The target was a VOC family protein from Actinomycetota, possibly a single domain of the full protein, and the binder was a nanobody. The site spanned a helical surface and the neighboring strand.

Target sequence: MTTGFDHLYVETHDWVAALAFWARLGFQLEYDTGHQSGALRHPQGGPTVFLAQQSLEDPLATEVYLGALPDYEIPAGVHVVSPFVESHWGTKVAIIQDPDGHRYRIQAPTE

Starting nanobody: QVQLQESGGGLVQAGGSLRLSCAASGNTDDLTLMGWYRQAPGKEREFVAAIWDNGNATYADSVKGRFTISRDNAKNTVYLQMNSLKPEDTAVYYCASLVSGYWGQGTQVTVSS

Backbone model:
């Protein structure tokens, strides 16, 4: 099974304006990648928000990430948009779709 | 209402250093995220650096490695240490409370070649 919610991935066109928005909601910067992206966490708990700036030409996404163990396999009957492929940050990620067309990402360690 | 007062600006030779301060007074309940912006003549105001009350910080690419933002929560004061200054750093520097939307009056920094 999945391990539940891992994080939210949120894109912005304005890194600092987005940081101020999340700070007003009580989130704090956990780390900054140095490339106008980073993780925000609320002191009361819950999953992190990974905030990333995109160019003005690109549409913005909000993605829900579920977690999984390295040996997880997507159950039969789940609509798979993309099987597990290695991410550039060292995990593997799959994309699934619910019956209404909402997409969710599943992230697992490679090992 | 919070009032923000910058200080420490001035004229400095290229390669030199300055330290800016921003003292907050009045209603200081909302200083969770503090920052510095700058505006050169004829240009838009641009982001420089920001710091959370827990000390974590983020920087614009143009100042990363040269500028350091810090804060003293007991004094409600935010600092910007500016090293290896370049003529391109010439601007009015503004302190801001990014959560509450308040700005200081600005302090002039002029870097001569």
């Amino acid at each position: 099974m999945t391990t539940g919610f891992d994080h939210l991935y949120v894109e912005t066109h304005d890194w600092v304006a987005a940081l101020a928005f999340w700070a007003r909601l009580g989130f704090q910067l956990e780390y900054d990648t140095g490339h106008q992206s980073g993780a925000l966490r609320h002191p009361q708990g819950g999953p992190t928000v990974f905030l990333a700036q995109q160019s003005l030409e690109d549409p913005l996404a909000t993605e829900v990430y579920l977690g999984a163990l390295p040996d997880y396999e997507i159950p039969a009957g789940v609509h798979v948009v993309s099987p597990f492929v290695e991410s550039h940050w060292g995990t593997k990620v799959a994309i699934i779709q619910d019956p209404d067309g909402h997409r969710y990402r599943i992230q697992a360690p490679t090992e | 209402q919070v009032q923000l007062q910058e200080s420490g600006g001035g004229l400095v030779q290229a390669g030199g250093s300055l330290r800016l301060s921003c003292a907050a007074s009045g209603n200081t309940d909302d200083l969770t995220l503090m920052g510095w912006y700058r505006q050169a003549p004829g240009k838009e105001r641009e982001f420089v650096a920001a710091i959370w009350d827990n000390g974590n910080a983020t920087y614009a690419d143009s100042v990363k490695g040269r500028f350091t933002i810090s804060r003293d929560n007991a004094k409600n004061t935010v600092y910007l240490q500016m090293n290896s200054l370049k003529p391109e750093d010439t601007a009015v520097y503004y302190c801001a409370s990014l959560v509450s939307g308040y700005w200081g009056q600005g302090t002039q920094v002029t870097v001569s070649s």

Residues are numbered sequentially along each chain, without an antibody numbering scheme. All structures and binding outcomes came from computation, and none was measured.

In the starting model, the nanobody's L33, F47 and V99 rested on the target helix at A23, V16 and A23/R24, respectively. In CDR2, W52 lay against target L19, Q28 and L29 and hydrogen-bonded to the F27 backbone. Binder N54 formed a hydrogen bond with target Q28, N56 with the L29 backbone, and T58 with W15 and D32, while framework K64 reached the G34 backbone. Each variant was compared with the parent sequence, meaning the best design up to that point.

The first mutation, V99M in CDR3, was predicted to be harmful. Valine had fitted against target A23 and R24, with its backbone hydrogen-bonded to R24. The methionine variant could not be placed reliably, so a longer, more flexible side chain may have suited this surface poorly.

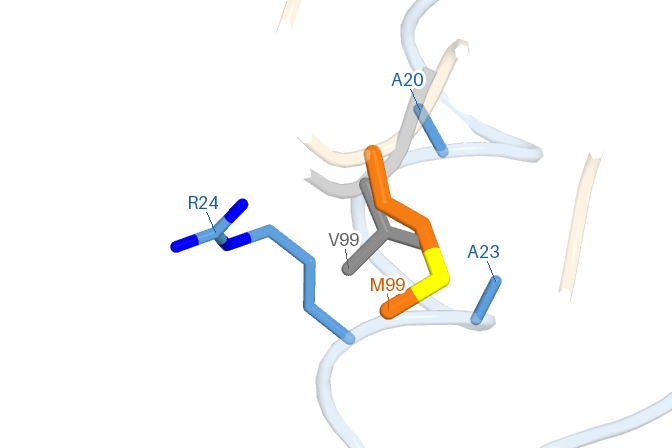
V99M beside target A20, A23 and R24, with the old side chain in gray, the new one in orange and target residues in blue. Throughout, dashed lines are the polar contacts of just the one model drawn; some don't hold up in repeat predictions, and the text doesn't count them.

V99Y also came out behind in the prediction, again with an uncertain binding mode. A bulky aromatic ring might have kept the binder's backbone from approaching target R24 as it did with valine.

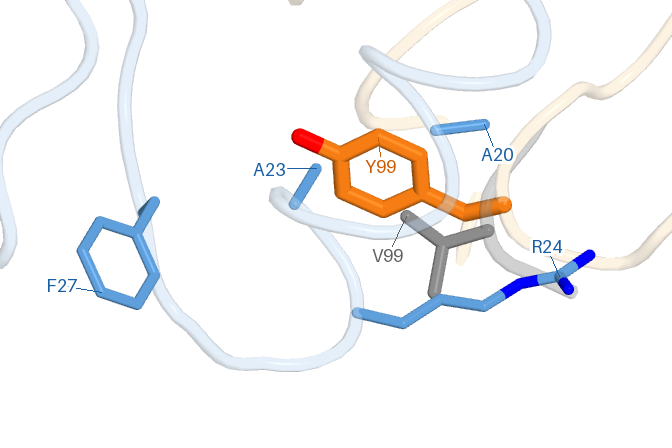
V99Y with target A20, A23, R24 and F27.

Y59K, in CDR2, was predicted to be harmless but brought no gain. The tyrosine had no consistent partner, and the lysine only grazed target D32, despite their opposite charges. Binder T58 lost its contact with target L19 at no evident cost.

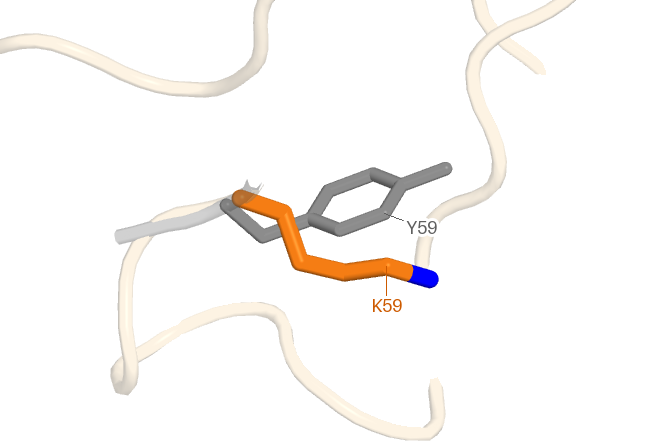
Y59K, with no target residue near enough to be drawn.

A57S came out level with the parent sequence. This CDR2 alanine had only brushed target L29 and D32. The model with serine was too uncertain to show whether the added hydroxyl found a partner.

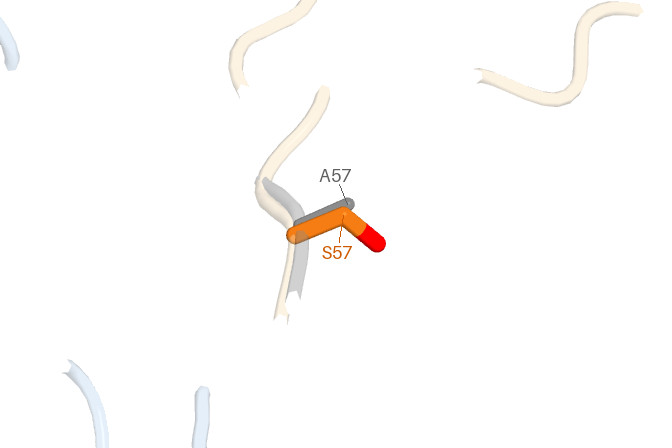
A57S, with no target residue within drawing range.

L33F, in CDR1, was expected neither to help nor to hurt. Leucine had rested on target A23, and phenylalanine preserved the hydrophobic character of the position, although its placement remained unresolved.

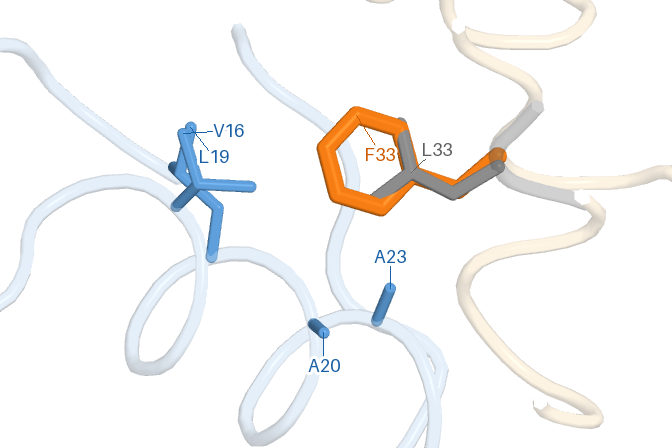
L33F facing target V16, L19, A20 and A23.

L33K was expected to reduce affinity. No dependable pose emerged, but the position faced a nonpolar stretch of helix around target A23. Burying a charge there would require shedding water with little compensation, a likely reason why lysine fared worse than phenylalanine.

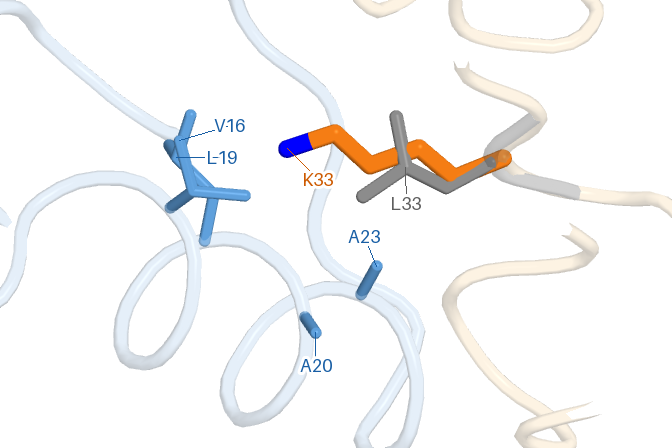
The L33K variant laid onto the earlier design's pose, with target V16, L19, A20 and A23.

D53T, in CDR2, was predicted to be helpful. Aspartate had made only marginal contact with target Q28, whereas threonine formed a hydrogen bond with it. A hydroxyl can donate or accept such a bond and is cheaper to desolvate than a carboxylate, which may have outweighed the loss of the bond from binder W52 to the target F27 backbone. This variant became the parent sequence.

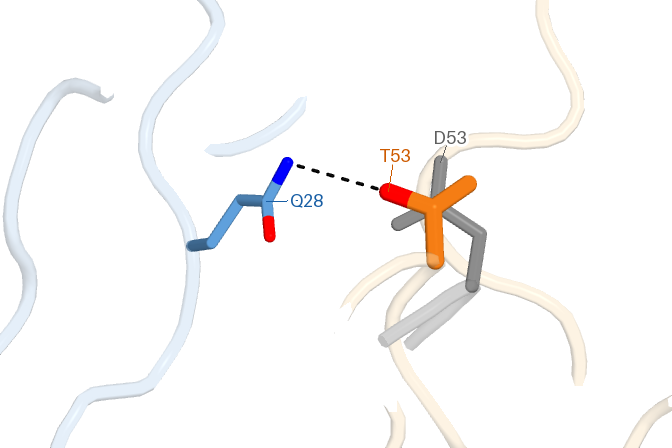
D53T next to target Q28.

N54K was expected to hurt greatly. In the new parent, this CDR2 asparagine lay against target Q28 and hydrogen-bonded both to it and to the L29 backbone. The lysine variant had no well-defined pose. A long side chain that can only donate hydrogen bonds was probably a poor substitute for a short amide that both donates and accepts.

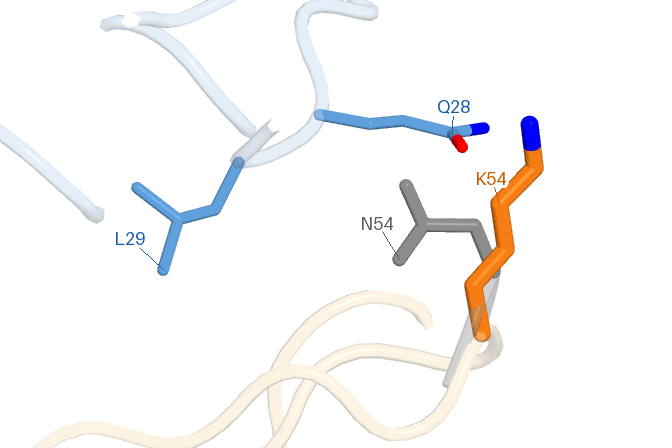
N54K with target Q28 and L29.

N56E came out far behind in the prediction. Binder N56 had lain against target L29 and bonded to the backbone of both L29 and E30. Glutamate could not be positioned with confidence, but it lacks the amide's donor group and may also have been repelled by the acidic E30 and D32 nearby.

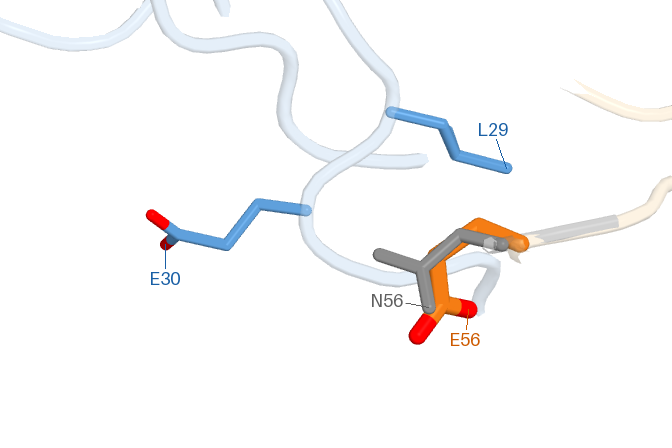
N56E with target L29 and E30.

N54E was likewise far inferior by the score, and its pose was uncertain. Since both charges had now fared badly here, the likelier cause was loss of the asparagine's fit to target Q28 and L29, whatever the sign of the charge.

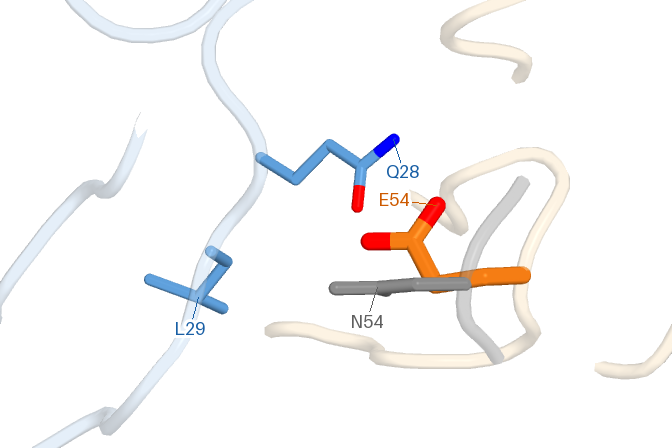
N54E beside target Q28 and L29.

V99L was predicted to be harmful. Leucine kept valine's interactions with target A23 and R24 and also reached A20. Elsewhere, however, binder L33 lost touch with target L19, and T53 lost its bond to Q28. The extra bulk seemed to shift the rest of the interface, consistent with the results for methionine and tyrosine.

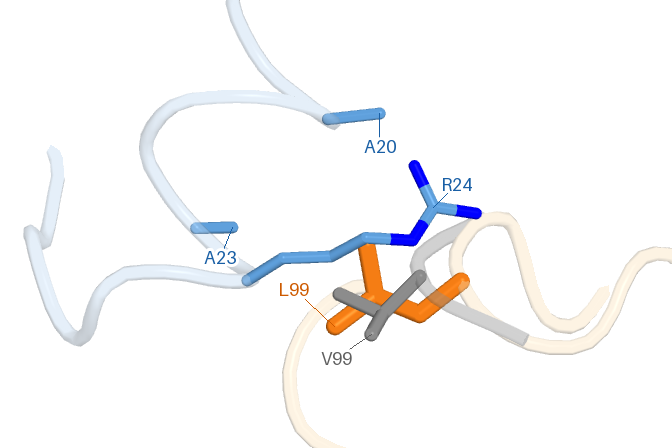
V99L against target A20, A23 and R24.

N54M was expected to reduce affinity sharply and gave no trustworthy binding mode. Methionine is uncharged but cannot reproduce an amide's hydrogen bonds to target Q28 and L29. Charge alone was therefore unlikely to account for the earlier losses at this position.

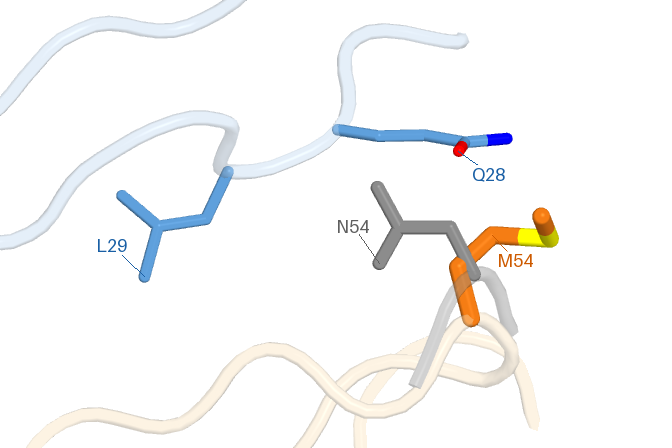
N54M near target Q28 and L29.

T53A came out behind in the prediction. Alanine gave up threonine's hydrogen bond to target Q28 and made no lasting contact in its place. This suggested that threonine contributed an interaction of its own, beyond removing the original aspartate's charge.

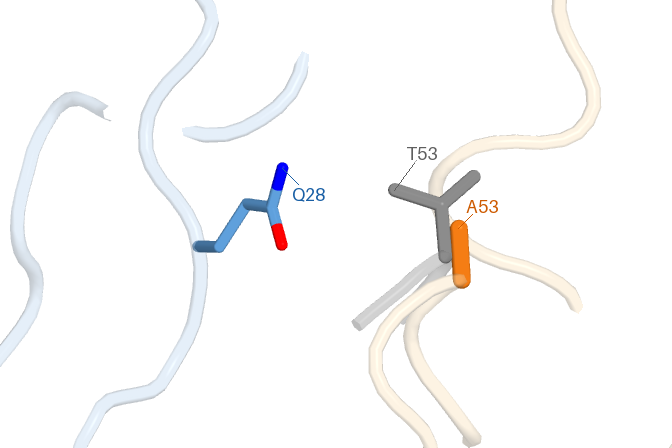
T53A with target Q28.

T32A, in CDR1, was expected to enhance affinity. Threonine had only skimmed target A23, and alanine had no regular contact with the target, so the contacts did not explain the gain. The mutation joined D53T in the parent sequence.

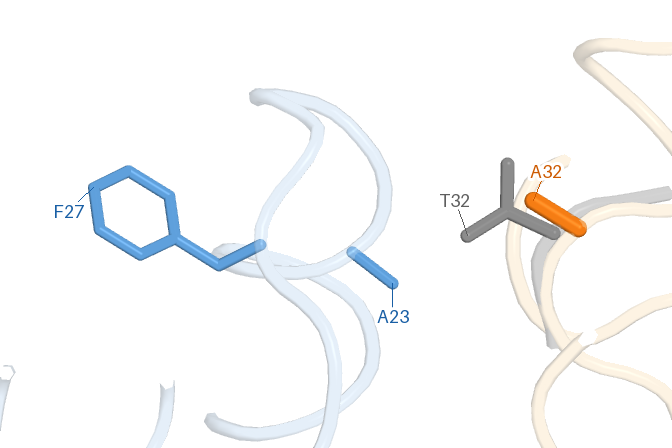
T32A near target A23 and F27.

W52F, in CDR2, came out ahead in the prediction. Phenylalanine retained tryptophan's contacts with target L19, Q28 and L29 and added A23. Other binder residues gained too: L33 reached target A20, T58 met L19 again, and the N54 backbone bonded to Q28. The smaller ring apparently let the binder settle more closely between helix and strand, and the indole's bond to the target F27 backbone had already gone with D53T. W52F was carried forward with the two earlier mutations.

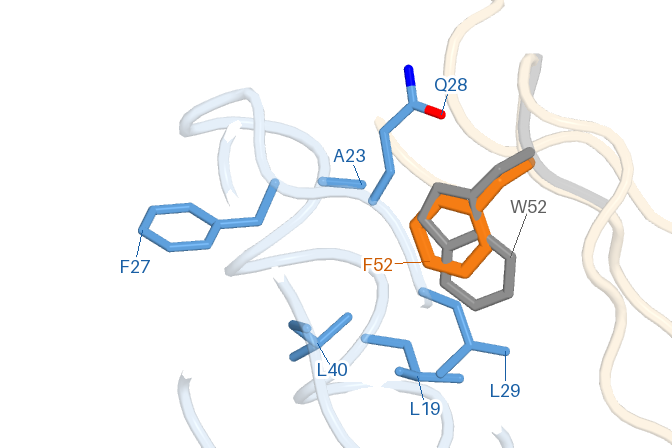
W52F among target L19, A23, F27, Q28, L29 and L40.

T58M, also in CDR2, was predicted to be very harmful. Methionine still touched target L19 but lost threonine's hydrogen bonds to W15 and D32, and binder N56 lost its bond to the E30 backbone. Threonine probably suited this spot because it offered both a hydroxyl for the polar groups and a methyl for the leucine.

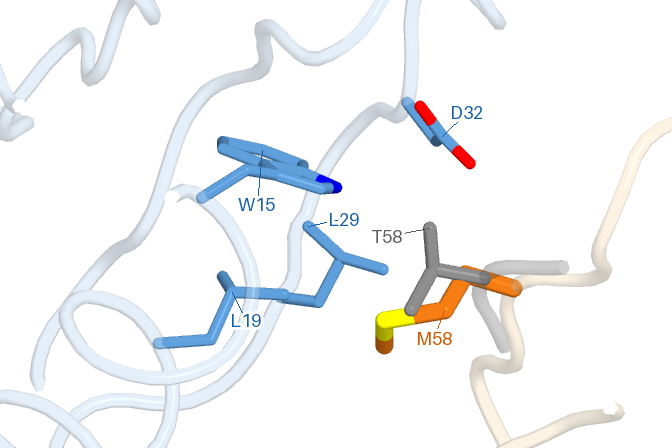
T58M with target W15, L19, L29 and D32.

N54T was inferior by the score, though less drastically than the earlier replacements there. Threonine stayed against target Q28 but kept none of the hydrogen bonds to Q28 or L29, and the bond from binder N56 to the E30 backbone disappeared as well. Being small and polar was evidently insufficient, and the geometry of the amide appeared to matter.

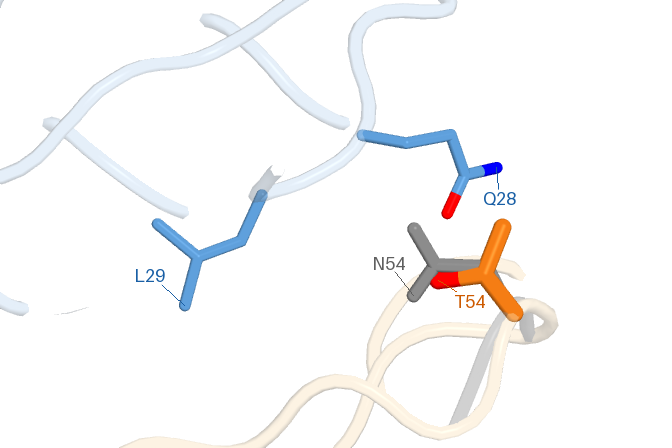
N54T alongside target Q28 and L29.

L33F, tested again in the current parent sequence, was predicted to be harmless, with no advantage. This time the model showed phenylalanine covering the same target residues as leucine: L19, A20 and A23. Either hydrophobic side chain seemed adequate, and leucine was retained.

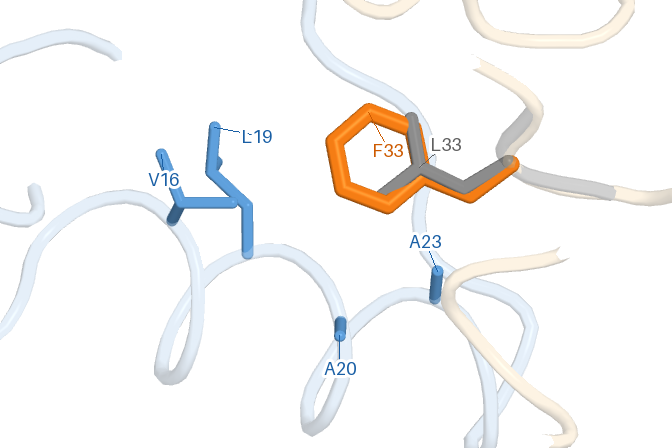
L33F in the later parent, with target V16, L19, A20 and A23.

N56F was expected to hurt. The ring spread over target L29, E30, Y31 and D32, but asparagine's hydrogen bonds to the L29 and E30 backbone were lost. As with glutamate, removing the amide was costly, and broader contact apparently could not make up for it.

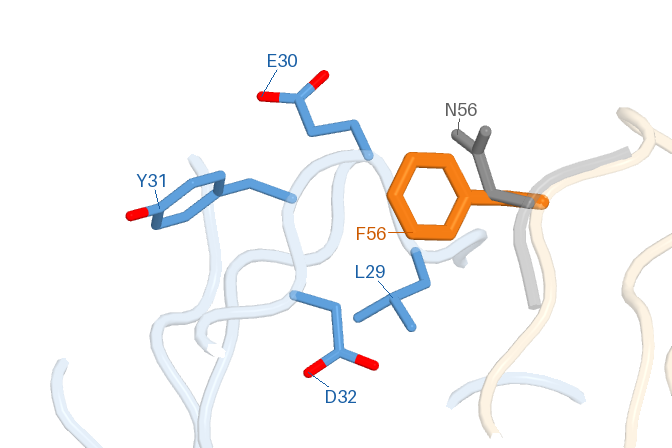
N56F along target L29, E30, Y31 and D32.

The best design was T32A+W52F+D53T, which came out far ahead of the starting nanobody in the prediction and had a confidently modelled interface.

Final nanobody: QVQLQESGGGLVQAGGSLRLSCAASGNTDDLALMGWYRQAPGKEREFVAAIFTNGNATYADSVKGRFTISRDNAKNTVYLQMNSLKPEDTAVYYCASLVSGYWGQGTQVTVSS

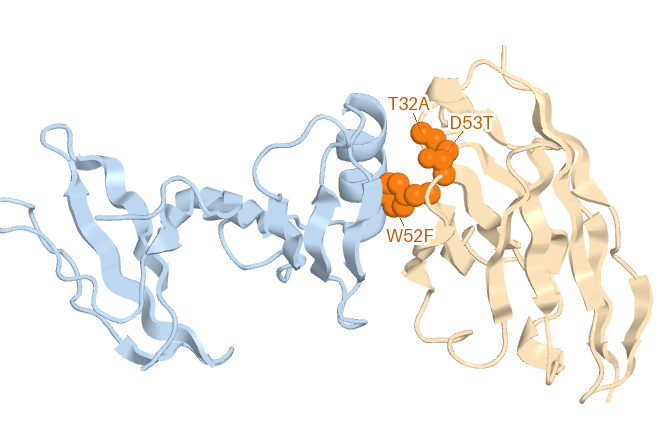
The final complex, with the target in pale blue, the binder in pale orange and the side chains that differ from the start as orange spheres.

Overall, the predictions favored hydrophobic side chains of the right size against the target helix. These were leucine or phenylalanine at binder position 33, compact valine at 99, and phenylalanine over tryptophan at 52, where the ring bridged helix and strand. Along the strand they favored short, neutral hydrogen-bonding residues: T53 and N54 at target Q28, N54 and N56 at the backbone of L29 and E30, and T58 between W15 and D32. Alanine was preferred at binder position 32 for reasons that remained unclear. Framework F47 and K64 kept their contacts with target V16 and G34 but were never varied. The changes to avoid, by these predictions, were lysine at 33, a larger side chain at 99, and replacements that sacrificed the hydrogen bonds at 53, 54, 56 or 58, even when the new residue touched more of the target.